# Designing a minibinder against a Sulfurimonas beta-lactamase

The target is a protein from Sulfurimonas annotated as a beta-lactamase, and the sequence used here may be just one domain of it. The binding site spans helices and a short polar loop, with hydrophobic side chains flanked by charged ones.

Target sequence: MRKIIYILSIMLFTTAHAYNMEDFEFYTEACKRNDYVSCSHLAIIYEENIIVKQDMKKAFNLYSKACGGDYAFACHNVAVTYSKSNNQALKDIALKFYDKACDGGYTESCIHLGRLHRDSHTLNRDYKKAKEYFAKACEGNNRLGCKEERILEESGY

Starting binder, 91 residues: MIEIEIDGKKKLIIRIKLSEKEKEKIEKGKEEVLERIGEVNLDPDFDNLEKAFNLLDKLEKKGIKIKKDLIEFLKEIIFEGDFEEFEVIFE

This is the structural model for those sequences.
């Protein structure tokens, strides 16, 4: 009994939240009514392979629907999917979705874009643009964004 | 020549129209290319999108020029998320 409780506690600590079948039913109905946050939760459920059989196509489509409703977290997940491609045109599409997520207040996308413009050989390294993305993250209370913006400011950008 | 068409409001069609010189550059395998791409008329999932863009890259490598404005337009309409199906037609 103690091992089971410990395992469940570790899983809850490491996953931010745990979904159950009642959640799946709720998010399914809410997503049908264009509750875009619920569509994103439903996408996570299809990714996890815990409550229902994993379906990455359905998860991607649900994130895409939620991103179309301007839910920034979902736009970030759409961007991550595109960014994993070896095809440059799809990587370019990923940047558009990261930018939408950053503008929508999901500061992890701002950090990602800042790093890309600072470090990337394929984006014609642009420290000024990197600073702008880090500033957006800082405005959204991302401490790493504030730190990176300051580093670039002190370097003369 | 590559043409883009919207059919039924939710279907994006990429028509690849080749000149006779371009057709001569393409091996006998152009029917194989159509078979591999013809199945991308399914929903716009990531795998079907990747297949379509990889075909476009392959055509450029074989000397069939693709206008930059067309690629940018494709990126933009995919970003807008309006399409349920992609289809590539080799003519």
């Amino acid at each position: 009994m103690r091992k089971i409780i410990y395992i469940l506690s570790i899983m809850l600590f490491t996953t931010a939240h745990a979904y159950n079948m009642e959640d799946f039913e709720f998010y399914t109905e809410a997503c049908k009514r264009n509750d875009y946050v619920s569509c994103s939760h439903l996408a996570i459920i299809y990714e996890e392979n815990i409550i229902v059989k994993q379906d990455m196509k359905k998860a991607f489509n649900l994130y895409s629907k939620a991103c179309g409703g301007d839910y920034a977290f979902a736009c970030h997940n759409v961007a991550v999917t595109y960014s994993k491609s070896n095809n440059q045109a799809l990587k370019d599409i990923a940047l558009k979705f990261y930018d939408k997520a950053c503008d929508g207040g999901y500061t992890e996308s701002c950090i990602h874009l800042g790093r890309l413009h600072r470090d990337s050989h394929t984006l014609n390294r642009d420290y000024k643009k990197a600073k702008e993305y880090f500033a957006k993250a800082c405005e959204g209370n991302n401490r790493l964004g504030c730190k990176e913006e300051r580093i670039l400011e002190e370097s003369g950008y | 020549m590559i043409e883009i068409e919207i059919d039924g409001k939710k279907k994006l069609i990429i028509r690849i129209k080749l000149s006779e010189k371009e057709k001569e550059k393409i091996e006998k395998g152009k029917e194989e290319v159509l078979e591999r791409i013809g199945e991308v008329n399914l929903d716009p999932d990531f795998d079907n999108l990747e297949k379509a863009f990889n075909l476009l890259d392959k055509l450029e490598k074989k000397g069939i020029k693709i206008k930059k404005d067309l690629i940018e337009f494709l990126k933009e309409i995919i970003f807008e998320g309006d399409f349920e199906e992609f289809e590539v037609i080799f003519e």

All structures and binding changes described here are computed, and none has been measured at the bench.

The starting binder meets the target mainly through helices 3 and 4. From helix 3, F46, L49 and F53 lie against a surface formed by target T81, Y82, A89, L90 and I93, while E50, N54 and D57 hydrogen-bond to the target loop at S85 and N87. From helix 4, I78 contacts target I93, and F79 rests on target K96, F97 and K100. Salt bridges join binder D45, K75 and E76 to target K57, D92 and K96, respectively.

Each round makes substitutions in the current lead, the best design so far, and is judged against it.

## Round 1: E50A

With E50A, the binder is predicted to bind more weakly, and the starting design remains the current lead. The helix 3 glutamate hydrogen-bonds to target S85 and lies against L90. Alanine has no side-chain hydrogen-bond acceptor and much less reach, which may explain the loss. The variant's placement is too uncertain to assign new contacts.

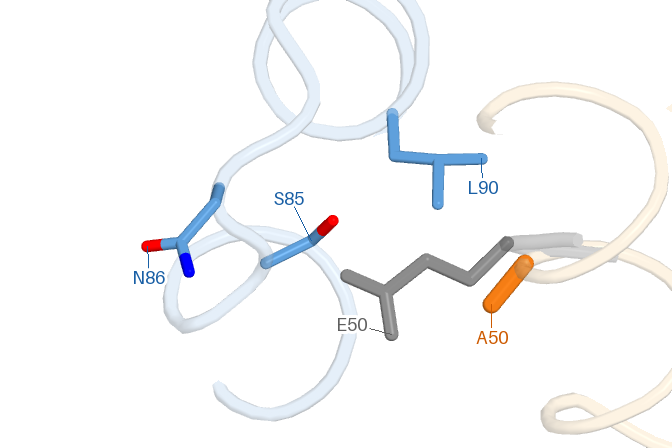
E50A near target S85, N86 and L90, with the old side chain gray, the new one orange and target residues blue. Here and below, any dashes link polar atoms that lie close in one sampled model; a bond that most other predictions lack is treated as absent in the text.

## Round 2: P44N

P44N is predicted to bind more tightly and becomes the current lead. The proline, in a binder loop, has no consistent target contact, and asparagine only grazes target M56 and K57. Removing proline's backbone constraint might help the loop settle beside the D45 salt bridge, but such faint contacts cannot establish that.

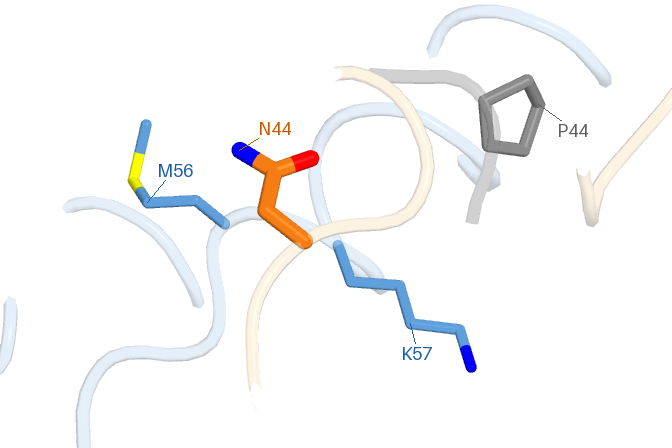
P44N beside target M56 and K57, with the old binder superimposed on the new pose.

## Round 3: E50D/E76S/I78M

Predicted binding is much weaker with E50D/E76S/I78M, so the set is dropped. Aspartate keeps the glutamate's contacts with target S85 and L90, and methionine lies against target Y82 and I93 as isoleucine does. Serine, short and uncharged, loses the salt bridge from helix 4 to target K96. Nearby, binder F46 gains contact with target S85, while binder L49 loses its packing against Y82. The missing salt bridge is a plausible cause, though the three substitutions cannot be separated.

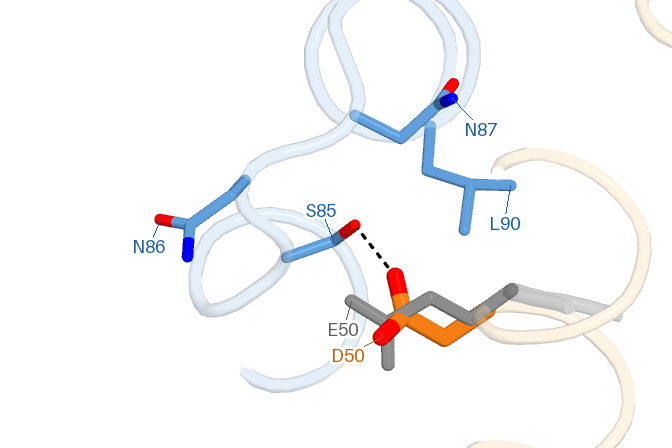
E50D with target S85, N86, N87 and L90.

## Round 4: I26F/F53L

The I26F/F53L variant is predicted to bind much more weakly and is set aside. I26, in helix 1, makes no lasting target contact. F53 covers target A89 and L90, and its backbone hydrogen-bonds to N87. The variant has no reliable pose to inspect. Leucine may fill this hydrophobic patch less well than a broad ring, or the bulkier F26 may disturb the binder's fold.

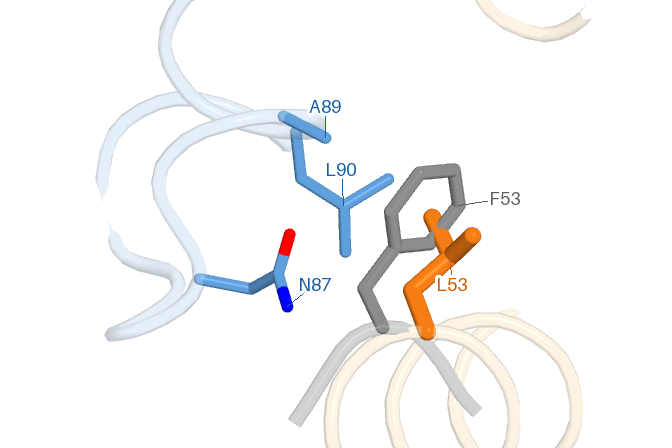
F53L with target N87, A89 and L90.

## Round 5: F73K/E80K

Together, F73K/E80K give tighter predicted binding, and both enter the current lead. These helix 4 positions have no consistent target contact before or after, and binder L49 loses its packing against target Y82. The pair removes an aromatic ring and makes the binder more positive, but the contacts do not explain the gain.

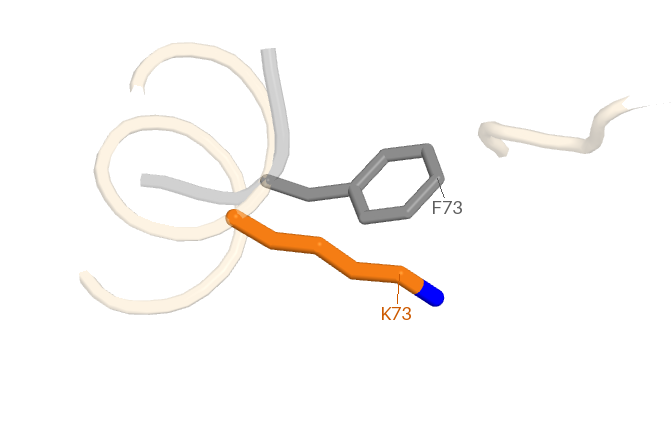
F73K, with no target residue close enough to draw.

## Round 6: G29V/L49I

G29V/L49I leaves predicted binding about the same, and neither is kept. Position 29, in a binder loop, stays clear of the target. At binder position 49, leucine and its isomer isoleucine both just brush target Y82, so the swap has little contact to alter.

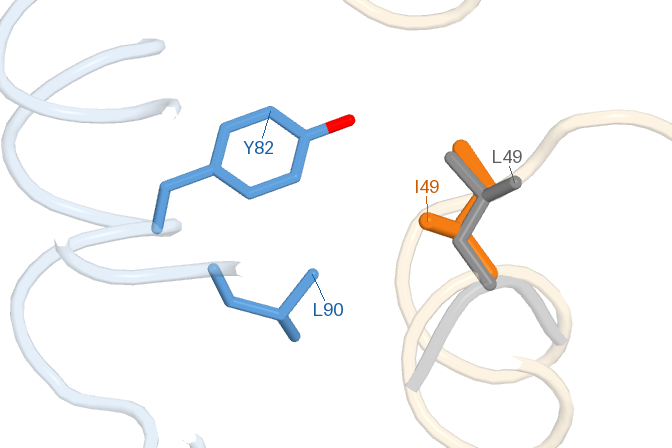
L49I near target Y82 and L90.

## Round 7: E20K

E20K makes no appreciable difference to predicted binding and is not adopted. Neither side chain engages the target from this helix 1 position, which probably explains why even a charge reversal passes unnoticed.

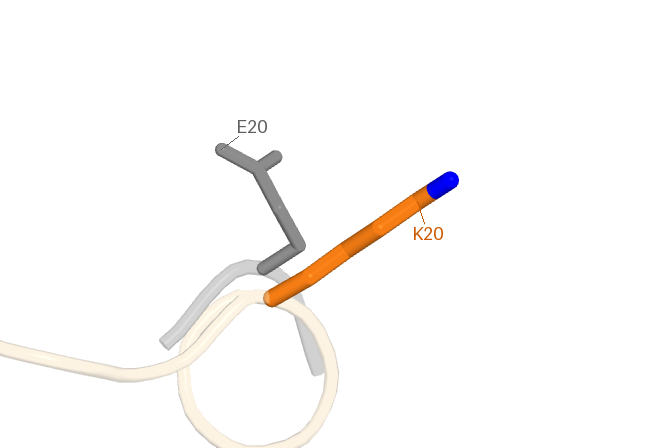
E20K, with no target residue within drawing range.

## Round 8: L49I

On its own, L49I is predicted to bind about as well as the current lead, which stays in place. Isoleucine grazes target L90 as well as the Y82 that leucine brushes. These glancing contacts apparently add little.

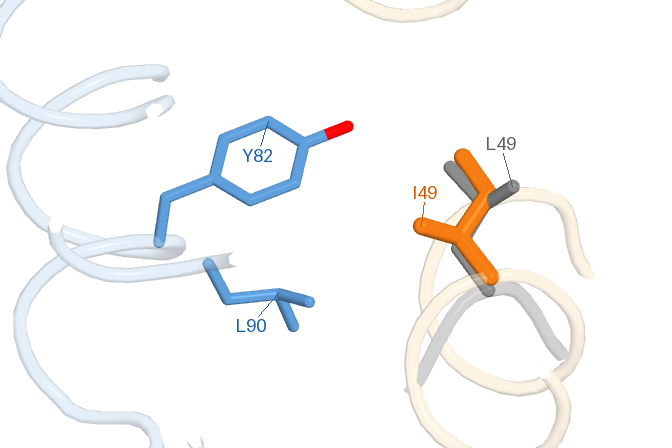
L49I alongside target Y82 and L90.

## Round 9: N44Y

Predicted binding is essentially unchanged by N44Y, so asparagine stays. In this comparison, both side chains only skim target N61. That such different residues fare alike suggests the round 2 gain owes more to removing proline than to a specific asparagine interaction.

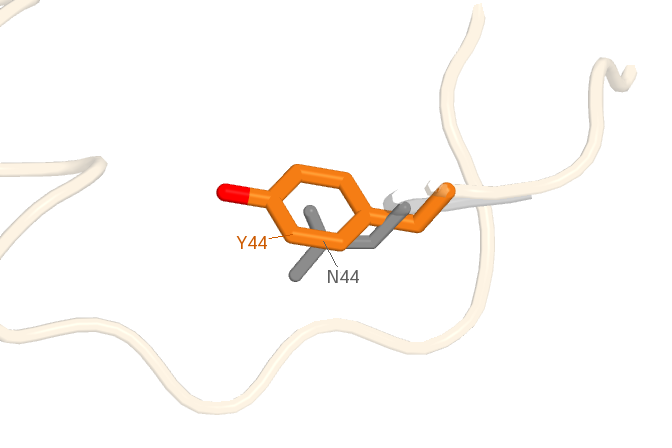
N44Y, with no target residue near enough to show.

## Round 10: D45N/I71Y/K75V

D45N/I71Y/K75V is predicted to bind much more weakly and is discarded. Neutral N45 loses the aspartate's salt bridge and packing with target K57, merely brushing F60 and N61. Binder K75 lies along target A89, D92 and I93 and pairs its charge with D92, whereas valine contacts I93 and K96 and forms no salt bridge. In helix 4, Y71 reaches target A89, a contact I71 lacks. The added packing seems not to compensate for the lost charge pairs, although each substitution's share is unknown.

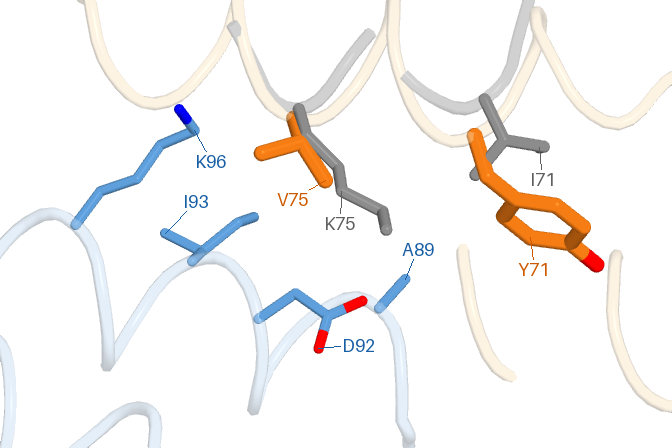
K75V and I71Y with target A89, D92, I93 and K96.

## Round 11: E76D

With E76D, predicted binding holds level, and the current lead keeps its glutamate. Aspartate is one carbon shorter but still forms the salt bridge to target K96. The flexible lysine can presumably meet either acid, so charge appears to matter more than length here.

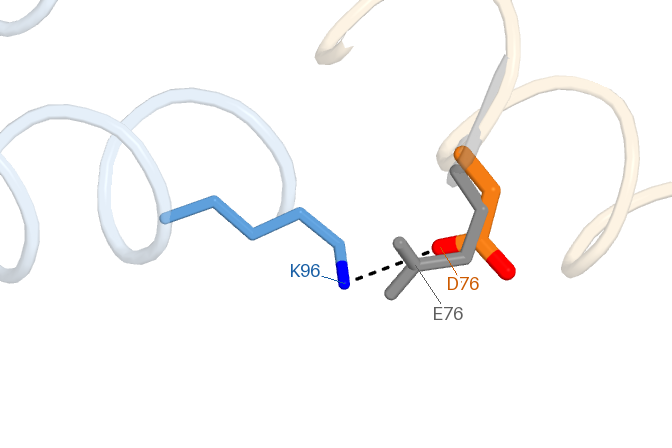
E76D beside target K96.

## Round 12: K75F

K75F alone is predicted to bind much more weakly, and lysine stays. Phenylalanine keeps the packing against target A89 and I93 but loses both packing and charge pairing with D92. The neighboring salt bridge between binder E76 and target K96 also disappears. Lysine seems to do two jobs, with its carbon chain covering hydrophobic surface and its charged tip meeting the aspartate. A phenyl ring can do only the first.

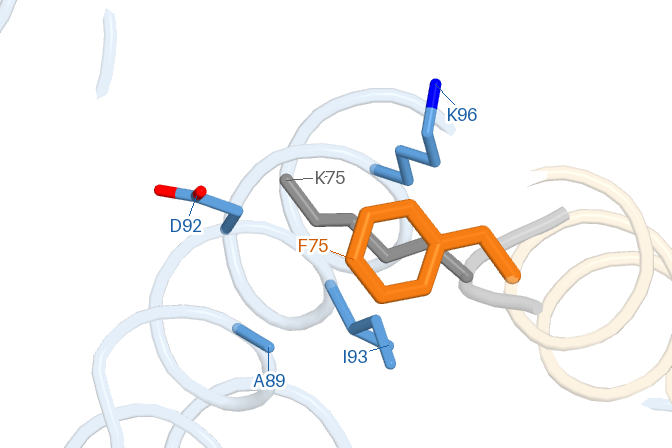
K75F among target A89, D92, I93 and K96.

## Round 13: I71L/K75R/F79W

For I71L/K75R/F79W, predicted binding is far weaker, and none is carried forward. Binder position 71 has no regular target contact with either residue. Arginine retains the positive charge and lies on target A89 and I93, yet makes no salt bridge to D92. Tryptophan keeps the phenylalanine's contacts with target K96 and F97 but loses K100.

The salt bridge from binder E76 to target K96 also breaks, while binder L49 gains packing against target Y82 and L90, and binder E50 against target S85. The larger side chains may shift how helix 4 sits, though no single substitution can be blamed.

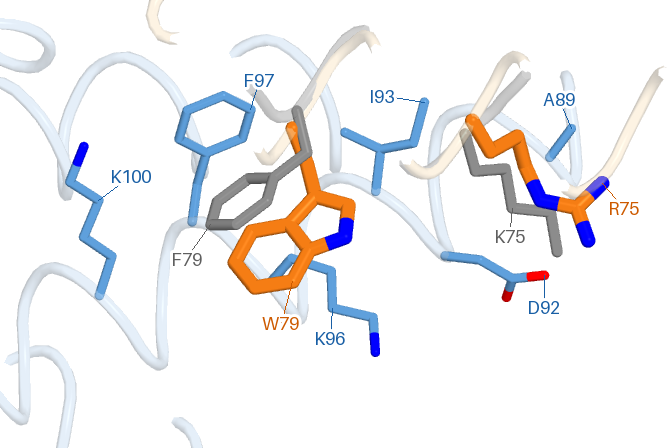
K75R and F79W with target A89, D92, I93, K96, F97 and K100.

## Round 14: D45S/F46L/F79L

The D45S/F46L/F79L design is predicted to bind more weakly, leaving the current lead intact. Serine still contacts target K57 but cannot form a salt bridge. Binder F46 spans target F60, T81, Y82, S85 and L90, of which leucine retains only T81 and Y82. L79 keeps target K96 and F97 but misses K100.

Elsewhere, binder L49 and E50 gain packing against target Y82 and S85, respectively, and binder K75 loses its packing against target D92. Reduced hydrophobic coverage and the missing charge pair could both contribute.

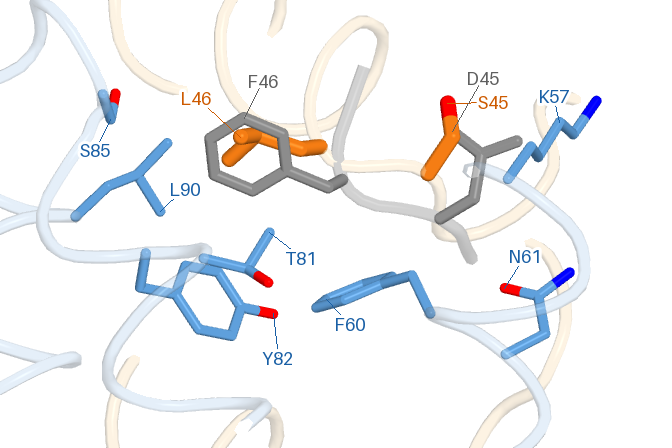
F46L and D45S with target K57, F60, N61, T81, Y82, S85 and L90.

## Round 15: L49I/K51E/A52L

L49I/K51E/A52L is predicted to bind more tightly, and all three helix 3 substitutions join the current lead. Isoleucine again grazes target L90 in addition to Y82, while positions 51 and 52 have no consistent target contact before or after. Binder E72 now sits near target D92, a normally unfavorable meeting of like charges, so the contacts do not account for the gain. Since L49I alone changed little, the benefit probably involves the other substitutions or the combination, perhaps through how helix 3 sits within the binder.

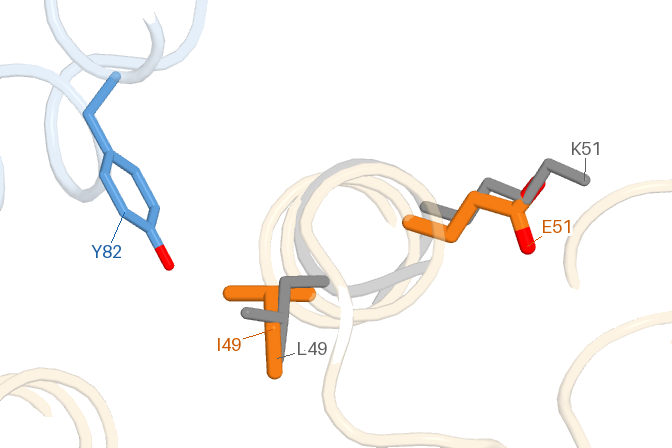
L49I and K51E near target Y82.

## Round 16: N44S/I49L/K73F

Weaker binding is predicted for N44S/I49L/K73F, which is not retained. Binder positions 44 and 73 lack lasting target contacts in both designs, and L49 brushes target Y82 and L90 just as I49 does. The contacts offer no explanation. The set reverses parts of two earlier gains, but does not show which substitution matters.

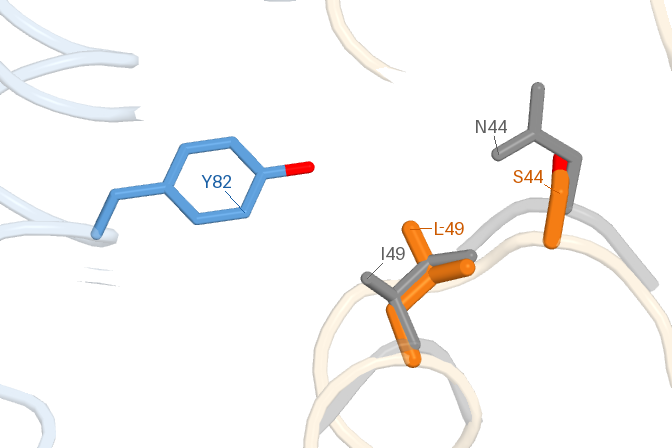
I49L and N44S, shown with target Y82.

## Round 17: K58F

K58F has little effect on predicted binding and is left out. Although it neighbors binder D57 in helix 3, position 58 does not engage the target as either residue, so the new ring has no evident partner.

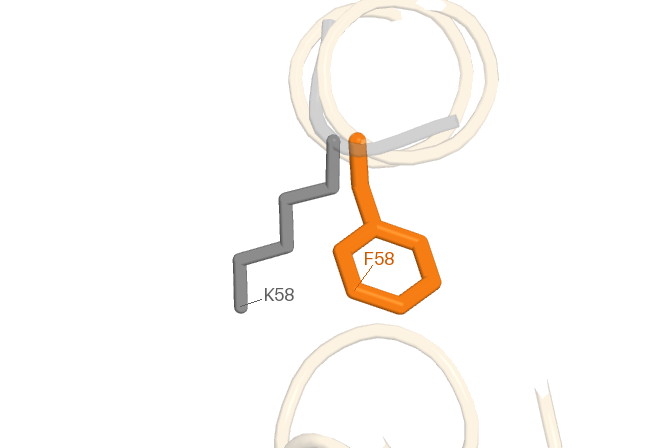
K58F, with no target residue close enough to include.

## Round 18: I16L/E20K

The I16L/E20K variant is predicted to bind about as tightly as the current lead, which is kept. Neither position 16, in the binder's second strand, nor position 20, in helix 1, makes a regular target contact before or after. The result agrees with E20K tested alone.

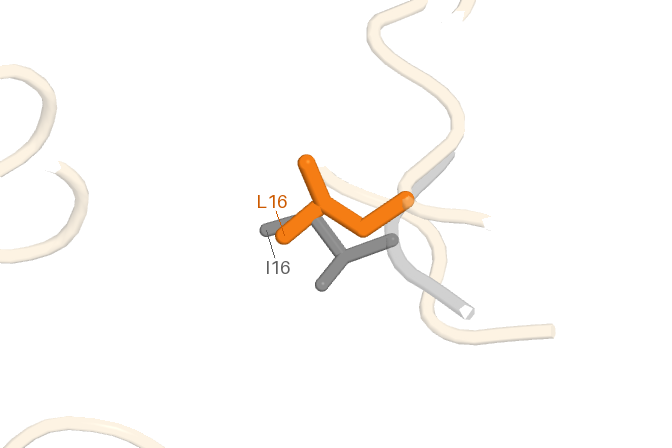
I16L, with no target residue near enough to draw.

## The final design

The best design overall comes from round 15 and carries P44N/L49I/K51E/A52L/F73K/E80K. It is predicted to bind much more tightly than the starting binder, with a confidently modelled interface.

Final sequence: MIEIEIDGKKKLIIRIKLSEKEKEKIEKGKEEVLERIGEVNLDNDFDNIEELFNLLDKLEKKGIKIKKDLIEKLKEIIFKGDFEEFEVIFE

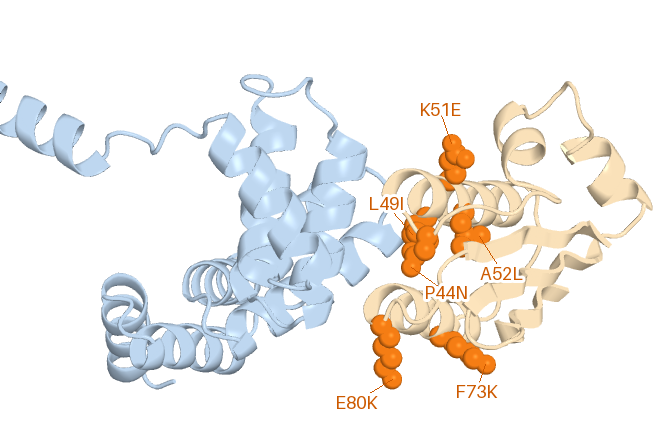
The final complex, with the target pale blue, the binder pale orange and side chains that differ from the start as orange spheres.

## What this target wants from a binder

The predictions favor hydrophobic coverage bordered by well-placed polar groups. Binder F46 covers target F60, T81, Y82 and L90, and F53 covers A89, L90 and I93. Binder I78 also meets I93, while F79 rests on target K96, F97 and K100. Keeping these side chains is favored, although their replacements were tested only in combinations.

At the target loop, the favored arrangement has binder E50 hydrogen-bonding to S85, and binder N54 and D57, never varied, to N87. The charges call for an acid at binder 45 facing target K57, either aspartate or glutamate at binder 76 facing target K96, and lysine at binder 75 facing target D92.

The predictions argue against trimming E50 to alanine, replacing K75 with a hydrophobic residue, or giving up salt bridges for extra packing. Even arginine cannot be assumed to stand in for that lysine. Every retained substitution lies at the margin of the interface or outside it, so the favored approach is to preserve the main contacts and vary their surroundings, including replacing the proline at binder position 44.